Substitutions in a minibinder against a MarR family regulator

The target is a DNA-binding MarR family transcriptional regulator, with this sequence: MATQQWSDTDLAAQPAAYWTGVAYESLIAYTRARHVEFGFTQPQFWLLRNLSREDLLPDGGGRTVPELRQAMKSYLRAEDDLEAEAEVLLERGWLTRDDDGRLWLTGSGEEARVRLKQHAPEIRAHIHQGIDDADYVTALKVLMRMIRNTGGSVE

The starting binder is: MSEFERLVERLRELVRKGESAEELEEVLEELLRLAVESPERMERLREVLMESMLQAARSDSGLSYEARQEIFFILMDYARELMAAAAKRERRRR

This is the structural model for those sequences.
Amino acid sequence: MATQQWSDTDLAAQPAAYWTGVAYESLIAYTRARHVEFGFTQPQFWLLRNLSREDLLPDGGGRTVPELRQAMKSYLRAEDDLEAEAEVLLERGWLTRDDDGRLWLTGSGEEARVRLKQHAPEIRAHIHQGIDDADYVTALKVLMRMIRNTGGSVE
Amino acid sequence: MSEFERLVERLRELVRKGESAEELEEVLEELLRLAVESPERMERLREVLMESMLQAARSDSGLSYEARQEIFFILMDYARELMAAAAKRERRRR
């Protein structure tokens, strides 16, 4: 079966919405699979981040799973089961749950968050293989311009 | 070939073909049951699950998007179950 090559003219005619969708799905699937290889899931890592005073919860305090789901709504998938993920972290001793159902990050959980974060450079290096930094920056600037052109925010 | 490794090969076939979510789950349940018997099998299964998730995510596999997503998240559910089993084993050893 012949592999189709795209000319620059052909590429210029391609719809951005299709290709950004394919890229998004490919990148998150790769990242999620690599996290499993390292012994955790992406929602587990997000839970650790959202409960850490050193990361996404500077004010501290315990949070219930519904509160965490709301905080994570922009990146959770419908298929994600945040309760089941929290149970794994409880089993690991990385979280505790109080009588009101609030989850708290333990010292071991904070240590785990730091350790798990160390895998990010390896995943990024693979994704960026064969891509010059200048090309990557240009691609992001193009995407940000498209977002602004369509009324979105690029904070 | 051990039963564990035979089931690993069956898992790979089911992920490629995408023919039966029910059989995929049955194979994964048995793999999990066998994997909790030893740390080596747990590690092996984790690697196989990662490889299978990457395979399920391939857009050039000939499977529909919906079938690929179903397979991918079934695999992720069992990866989570394996992690829970590993955590329980660690607590019992202490």

All structures and binding effects here are predictions from scoring modelled interfaces, not measurements.

What does Lys88Arg do to the starting binder? Predicted affinity is essentially unchanged. In the binder's fourth helix, Lys88 rests against the target's Glu91, and arginine does the same, as one long, positive side chain might be expected to do in place of another. The starting design remains the baseline, the best so far.

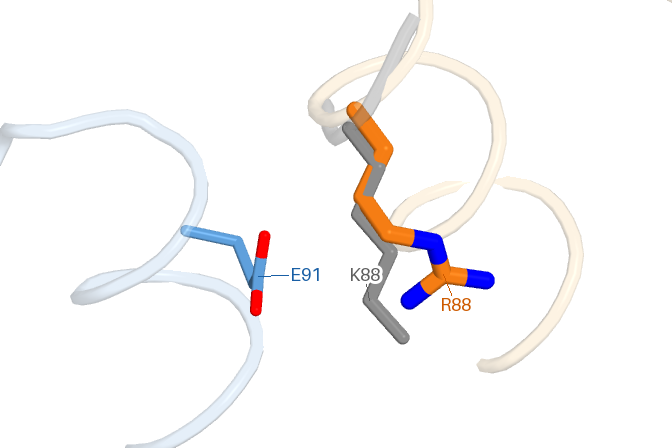
Lys88Arg beside the target's Glu91, with the old side chain gray, the new one orange and the target's residue blue. Throughout, dashed lines are the polar contacts of just the one model drawn; a bond that most other predictions lack is treated as absent in the text.

How does Glu81Arg, in the same helix, fare? The modelled interface improves. Neither side chain keeps a steady contact with the target, so contacts do not explain the gain. The target's site is rich in acidic residues, and reversing a negative charge may help at a distance. This design becomes the baseline.

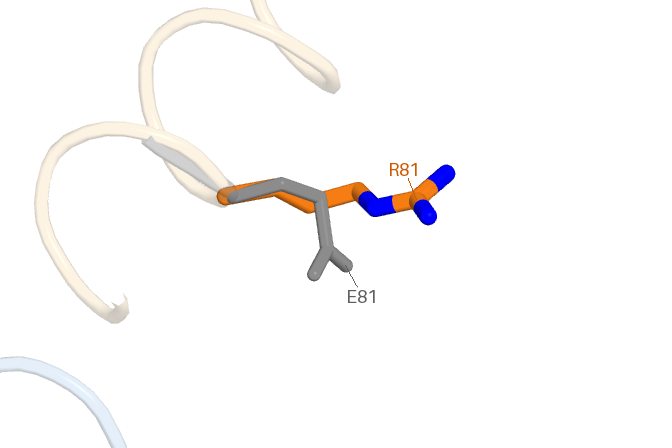
Glu81Arg, with no target residue near enough to be drawn.

What follows from Lys88His? It is predicted to be tolerated, with no real gain. Histidine forms a hydrogen bond to the target's Glu91, where lysine simply lay against it. The position seems to accept quite different polar side chains, and the baseline keeps its lysine.

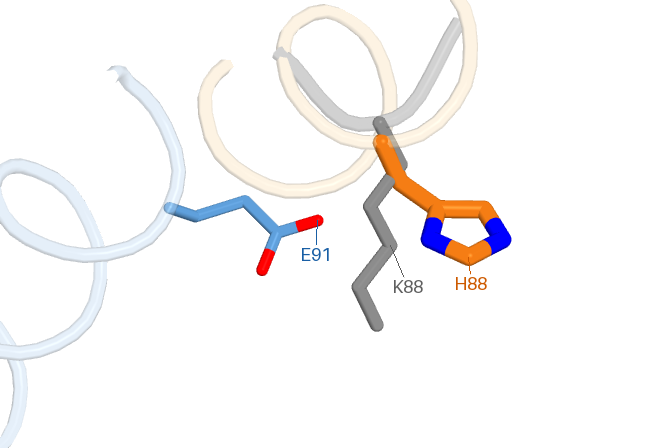
Lys88His next to the target's Glu91.

What is the effect of Phe73Met? Predicted affinity falls. From the fourth helix, the binder's Phe73 touches the target's Arg32, Arg77 and Glu79, of which methionine retains only Glu79. The binder's Tyr65 also loses a hydrogen bond to Arg77, and its Met76 loses contact with the target's Pro43. A flat aromatic ring probably suits these arginines better than a flexible chain.

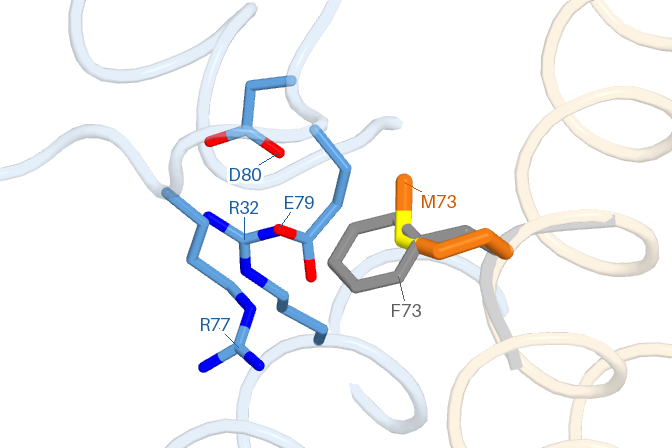
Phe73Met with the target's Arg32, Arg77, Glu79 and Asp80.

How does the binder respond to Arg46Asp? It is expected to be a much weaker binder. Arg46, in the third helix, lies against the target's Val36 and Glu37 and donates a hydrogen bond to the Glu37 backbone. With aspartate, no reliable bound arrangement emerges. The likely reason is that it cannot donate that bond and brings negative charge toward a glutamate.

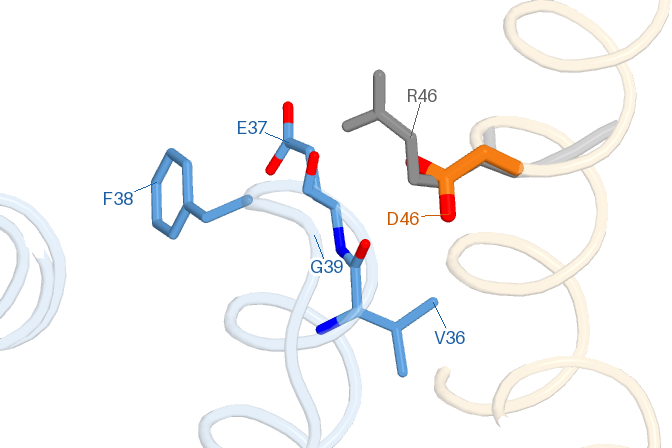
Arg46Asp laid onto the earlier design's pose, beside target residues Val36 to Gly39.

Where does Arg80Pro leave the design? It is far inferior by the score. The binder's Arg80 reaches from the fourth helix across the target's Ala84, Glu85 and Val88, whereas the proline variant cannot be placed on the target with confidence. Proline removes that reach and lacks the backbone NH a helix needs, and either could be responsible.

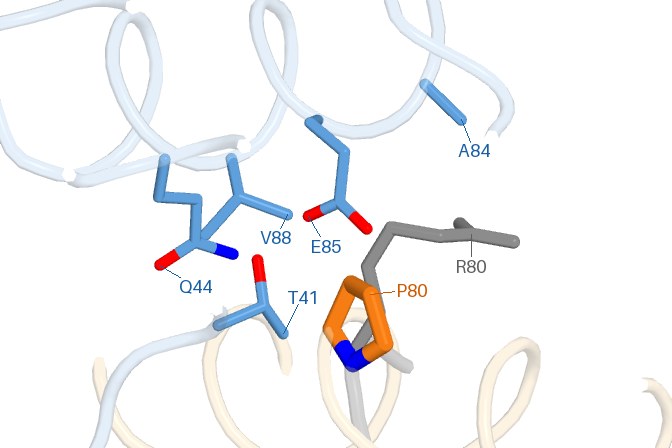
Arg80Pro laid onto the earlier design's pose, with the target's Thr41, Ala84, Glu85 and Val88.

What happens with Gln69Asp? The modelled interface deteriorates sharply. Gln69, in the binder's fourth helix, only grazes the target's Glu25 and Arg77. Aspartate makes a salt bridge with Arg77 but also sits close to the like charge of the target's Glu79. Meanwhile the binder's Tyr65 loses its hydrogen bond to Glu25, and its Met76 leaves Pro43. Repulsion and these losses apparently outweigh the new bridge.

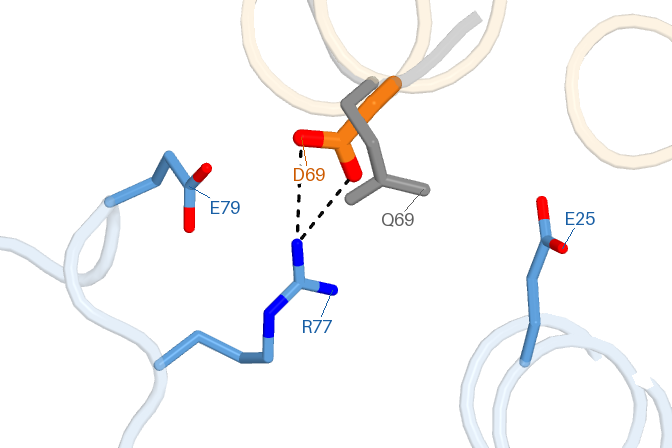
Gln69Asp among the target's Glu25, Arg77 and Glu79.

What comes of Met83Ala? Predicted affinity drops steeply. Met83 extends from the binder's fourth helix over the target's Val36 and the loop of Gly39, Phe40 and Thr41. The alanine variant has no dependable binding position, which suggests that methionine is a hydrophobic anchor that a methyl group is too short to replace.

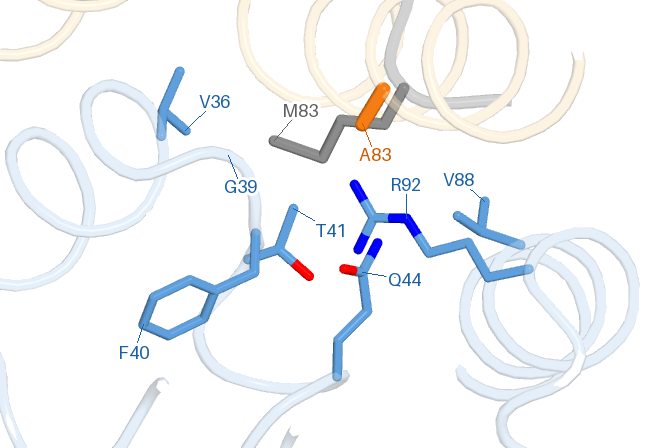
Met83Ala laid onto the earlier design's pose, with the target's Val36, Gly39, Phe40 and Thr41.

How does Phe73Leu compare with the baseline? It is predicted to be severely damaging. Like methionine, leucine keeps the target's Glu79 but gives up Arg32 and Arg77. The binder's Tyr65 again loses its bond to Arg77 and its Met76 leaves Pro43, and now its Phe72 also parts from Arg32. Hydrophobicity without the ring seems insufficient here.

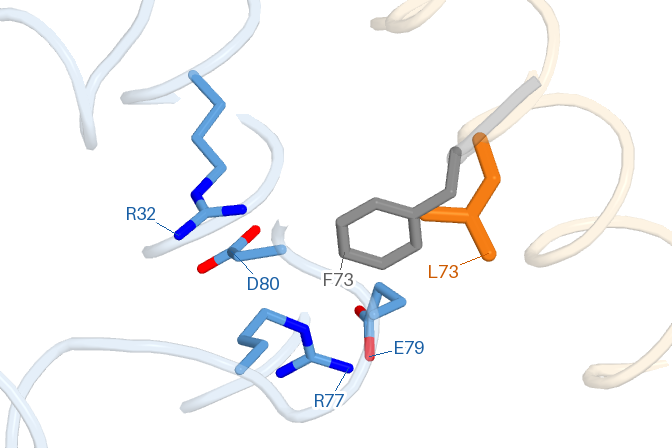
Phe73Leu near the target's Arg32, Arg77, Glu79 and Asp80.

And Arg46Glu? This design is expected to bind far more weakly. Arginine's contacts with the target's Val36 and Glu37 give way to a complex too uncertain to interpret. Glutamate is longer than aspartate yet fares similarly, pointing to the negative charge or the missing hydrogen bond donor as the shared problem.

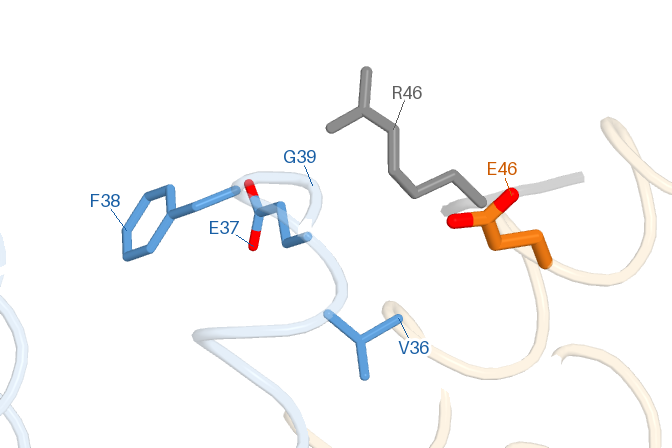
Arg46Glu alongside the target's Val36, Glu37, Phe38 and Gly39.

What does Met50Leu bring? The modelled interface deteriorates greatly. In the binder's third helix, leucine touches the target's Ala33 and Glu37 just as methionine did, but its surroundings change. The binder's Arg46 loses Val36, its Met53 loses Arg32 and its Tyr65 loses the bond to Arg77, although its Met76 gains Val36. Leucine's branched bulk may alter how the helix seats against the target.

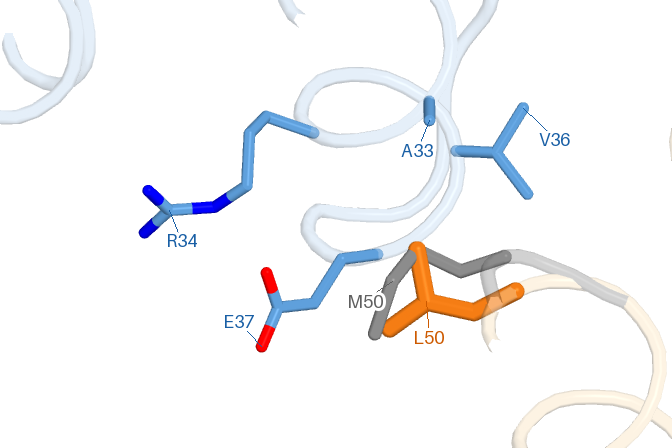
Met50Leu facing the target's Ala33, Arg34, Val36 and Glu37.

What about Met50Ala? Predicted affinity rises. Where methionine met the target's Ala33 and Glu37, alanine meets Val36 and Glu37. A small side chain that favors helices plausibly lets the binder settle closely against the target's helix, which would also fit the result with leucine. Ala50 joins Arg81 in the baseline.

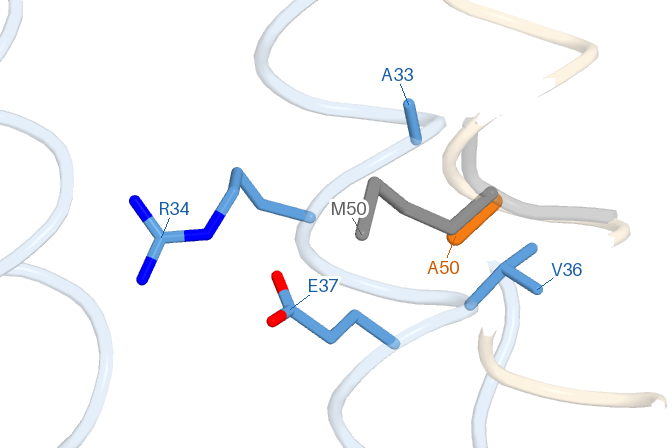
Met50Ala facing the target's Ala33, Arg34, Val36 and Glu37.

What is the result of Phe73Tyr? It is predicted to be advantageous. In the current baseline, phenylalanine lies against the target's Arg77 and Glu79. Tyrosine keeps the Glu79 contact and forms a hydrogen bond to Arg77. It preserves the ring that methionine and leucine lacked, and its hydroxyl likely suits this charged loop. Tyr73 is carried forward.

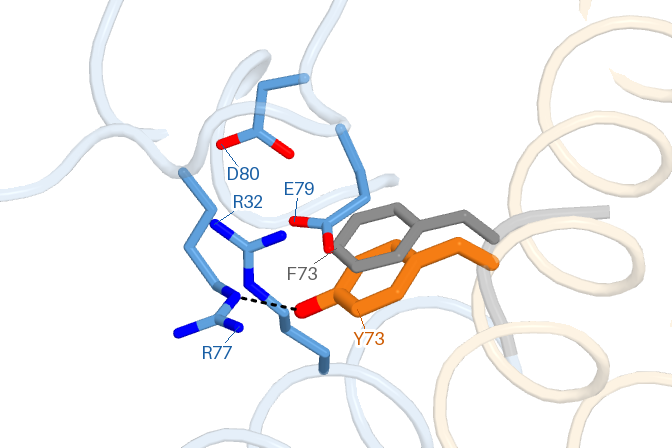
Phe73Tyr with the target's Arg32, Arg77, Glu79 and Asp80.

How does Ala84Pro turn out? By the score, it is greatly inferior. The binder's Ala84 just brushes the target's Val88 and Glu91, while proline contacts Gly39 and Arg92. Elsewhere, the binder's Arg46 loses Val36 and its bond to the Glu37 backbone, and its Ala50 slides from Val36 to Ala33. Proline probably distorts the fourth helix, with effects that reach the third.

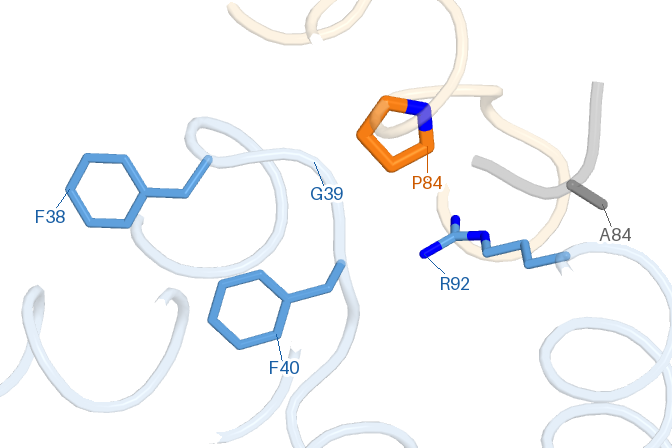
Ala84Pro with the old binder laid onto the new pose, near the target's Phe38, Gly39, Phe40 and Arg92.

What does Leu54Lys do? Predicted affinity falls a long way. Leu54, in the binder's third helix, covers the target's Tyr30 and Ala33, and with lysine the model finds no convincing way to dock. Burying a charge against this largely nonpolar patch is probably costly, however acidic the wider site is.

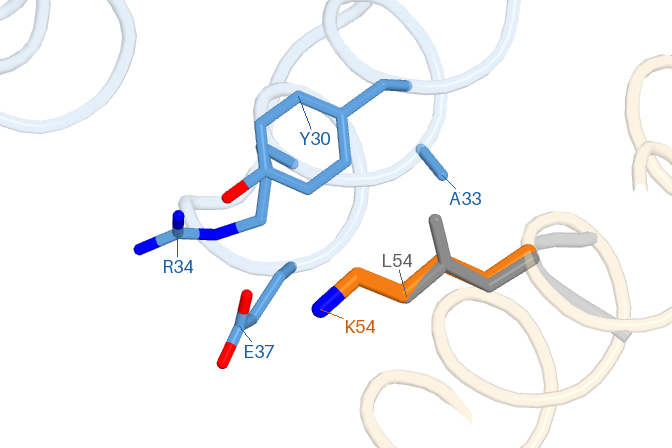
Leu54Lys laid onto the earlier design's pose, with the target's Tyr30, Ala33, Arg34 and Glu37.

What difference does Arg91Asn make? The modelled interface holds about level. Near the end of the fourth helix, the binder's Arg91 forms a salt bridge with the target's Glu91. Asparagine instead makes hydrogen bonds to that glutamate's side chain and backbone, apparently an even trade. The baseline retains arginine.

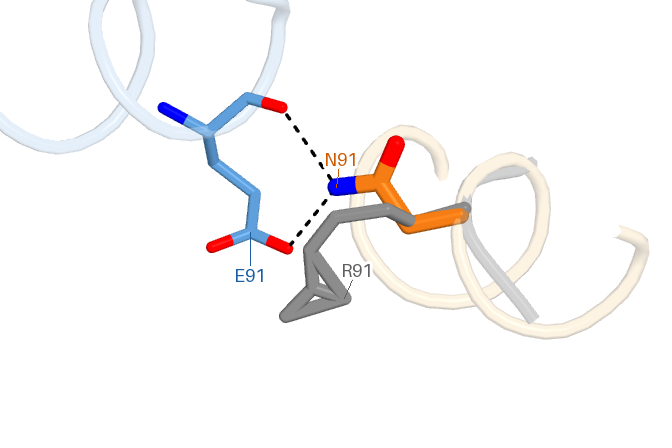
The binder's Arg91Asn beside the target's Glu91.

How does Arg80Lys perform? The design is expected to be a weaker binder. Lysine forms a salt bridge with the target's Glu85 and touches Thr41, but abandons Ala84 and Val88. The binder's Gln69 gains a hydrogen bond to Glu79, while its Arg46 loses Val36 and its Met76 loses Arg32. Arginine's broad, flat end seems to offer packing that charge alone cannot replace.

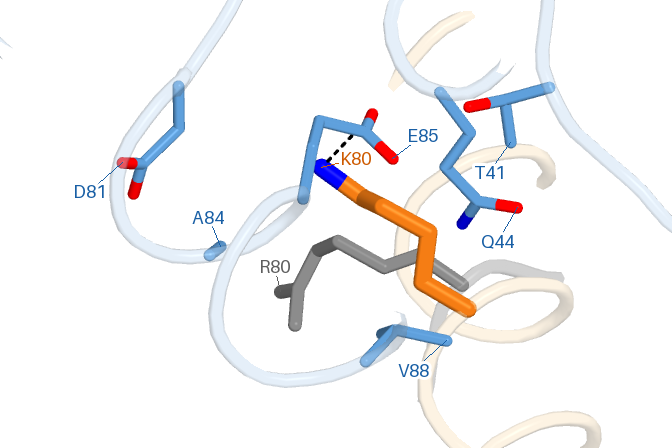
Arg80Lys with the target's Thr41, Ala84, Glu85 and Val88.

What is the outcome of Phe72Trp? The modelled interface deteriorates. From the fourth helix, either ring contacts the target's Ala29 and Arg32. With tryptophan, the binder's Arg46 gains packing against Glu37, and its Tyr65 and Tyr73 gain hydrogen bonds to Arg77 and Asp80 respectively, but its Met76 loses Arg32 and Pro43. The larger ring may displace that methionine, at a cost the new bonds do not repay.

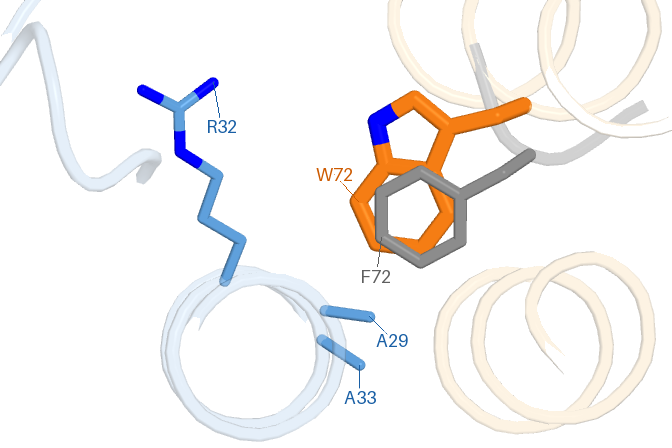
Phe72Trp against the target's Ala29, Arg32 and Ala33.

The best design overall carries Met50Ala+Phe73Tyr+Glu81Arg. It has a confidently modelled interface and is predicted to bind far more strongly than the starting binder. Its sequence is: MSEFERLVERLRELVRKGESAEELEEVLEELLRLAVESPERMERLREVLAESMLQAARSDSGLSYEARQEIFYILMDYARRLMAAAAKRERRRR

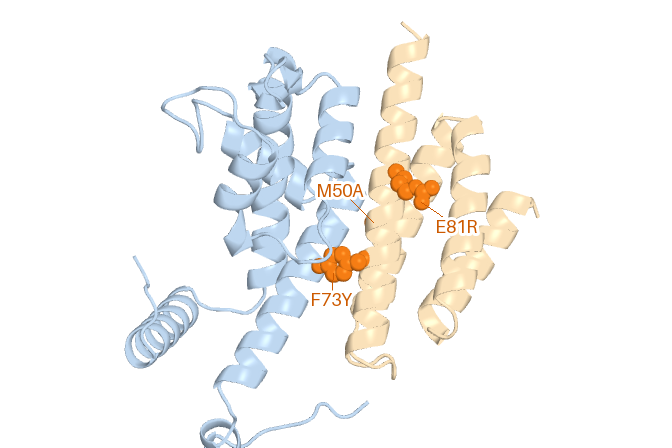
The final complex, with the target pale blue, the binder pale orange and the side chains that differ from the start as orange spheres.

For this target, the predictions favor a binder whose third and fourth helices combine close nonpolar packing with well-placed polar groups. On the third helix, they favor arginine at 46 to bond with the target's Glu37 backbone, a small alanine at 50, and hydrophobic leucine at 54 over the target's Tyr30 and Ala33. On the fourth, they favor phenylalanine over tryptophan at 72, tyrosine at 73 for the target's Arg77 and Glu79, arginine at 80 across the target's Ala84, Glu85 and Val88, and methionine at 83 against the target's Val36 and the loop after it. The binder's Met53, Tyr65, Met76, Ala79 and Ala87 also make contacts, though no substitution tests them. Arginine is preferred to glutamate at binder position 81, while 88 and 91 accept the polar alternatives tried.

The predictions argue against acidic residues at binder positions 46 and 69, leucine at 50, lysine at 54, losing the ring at 73, shortening 83 to alanine, and proline at 80 or 84. They also disfavor gaining a salt bridge or hydrogen bond at the expense of the surrounding packing.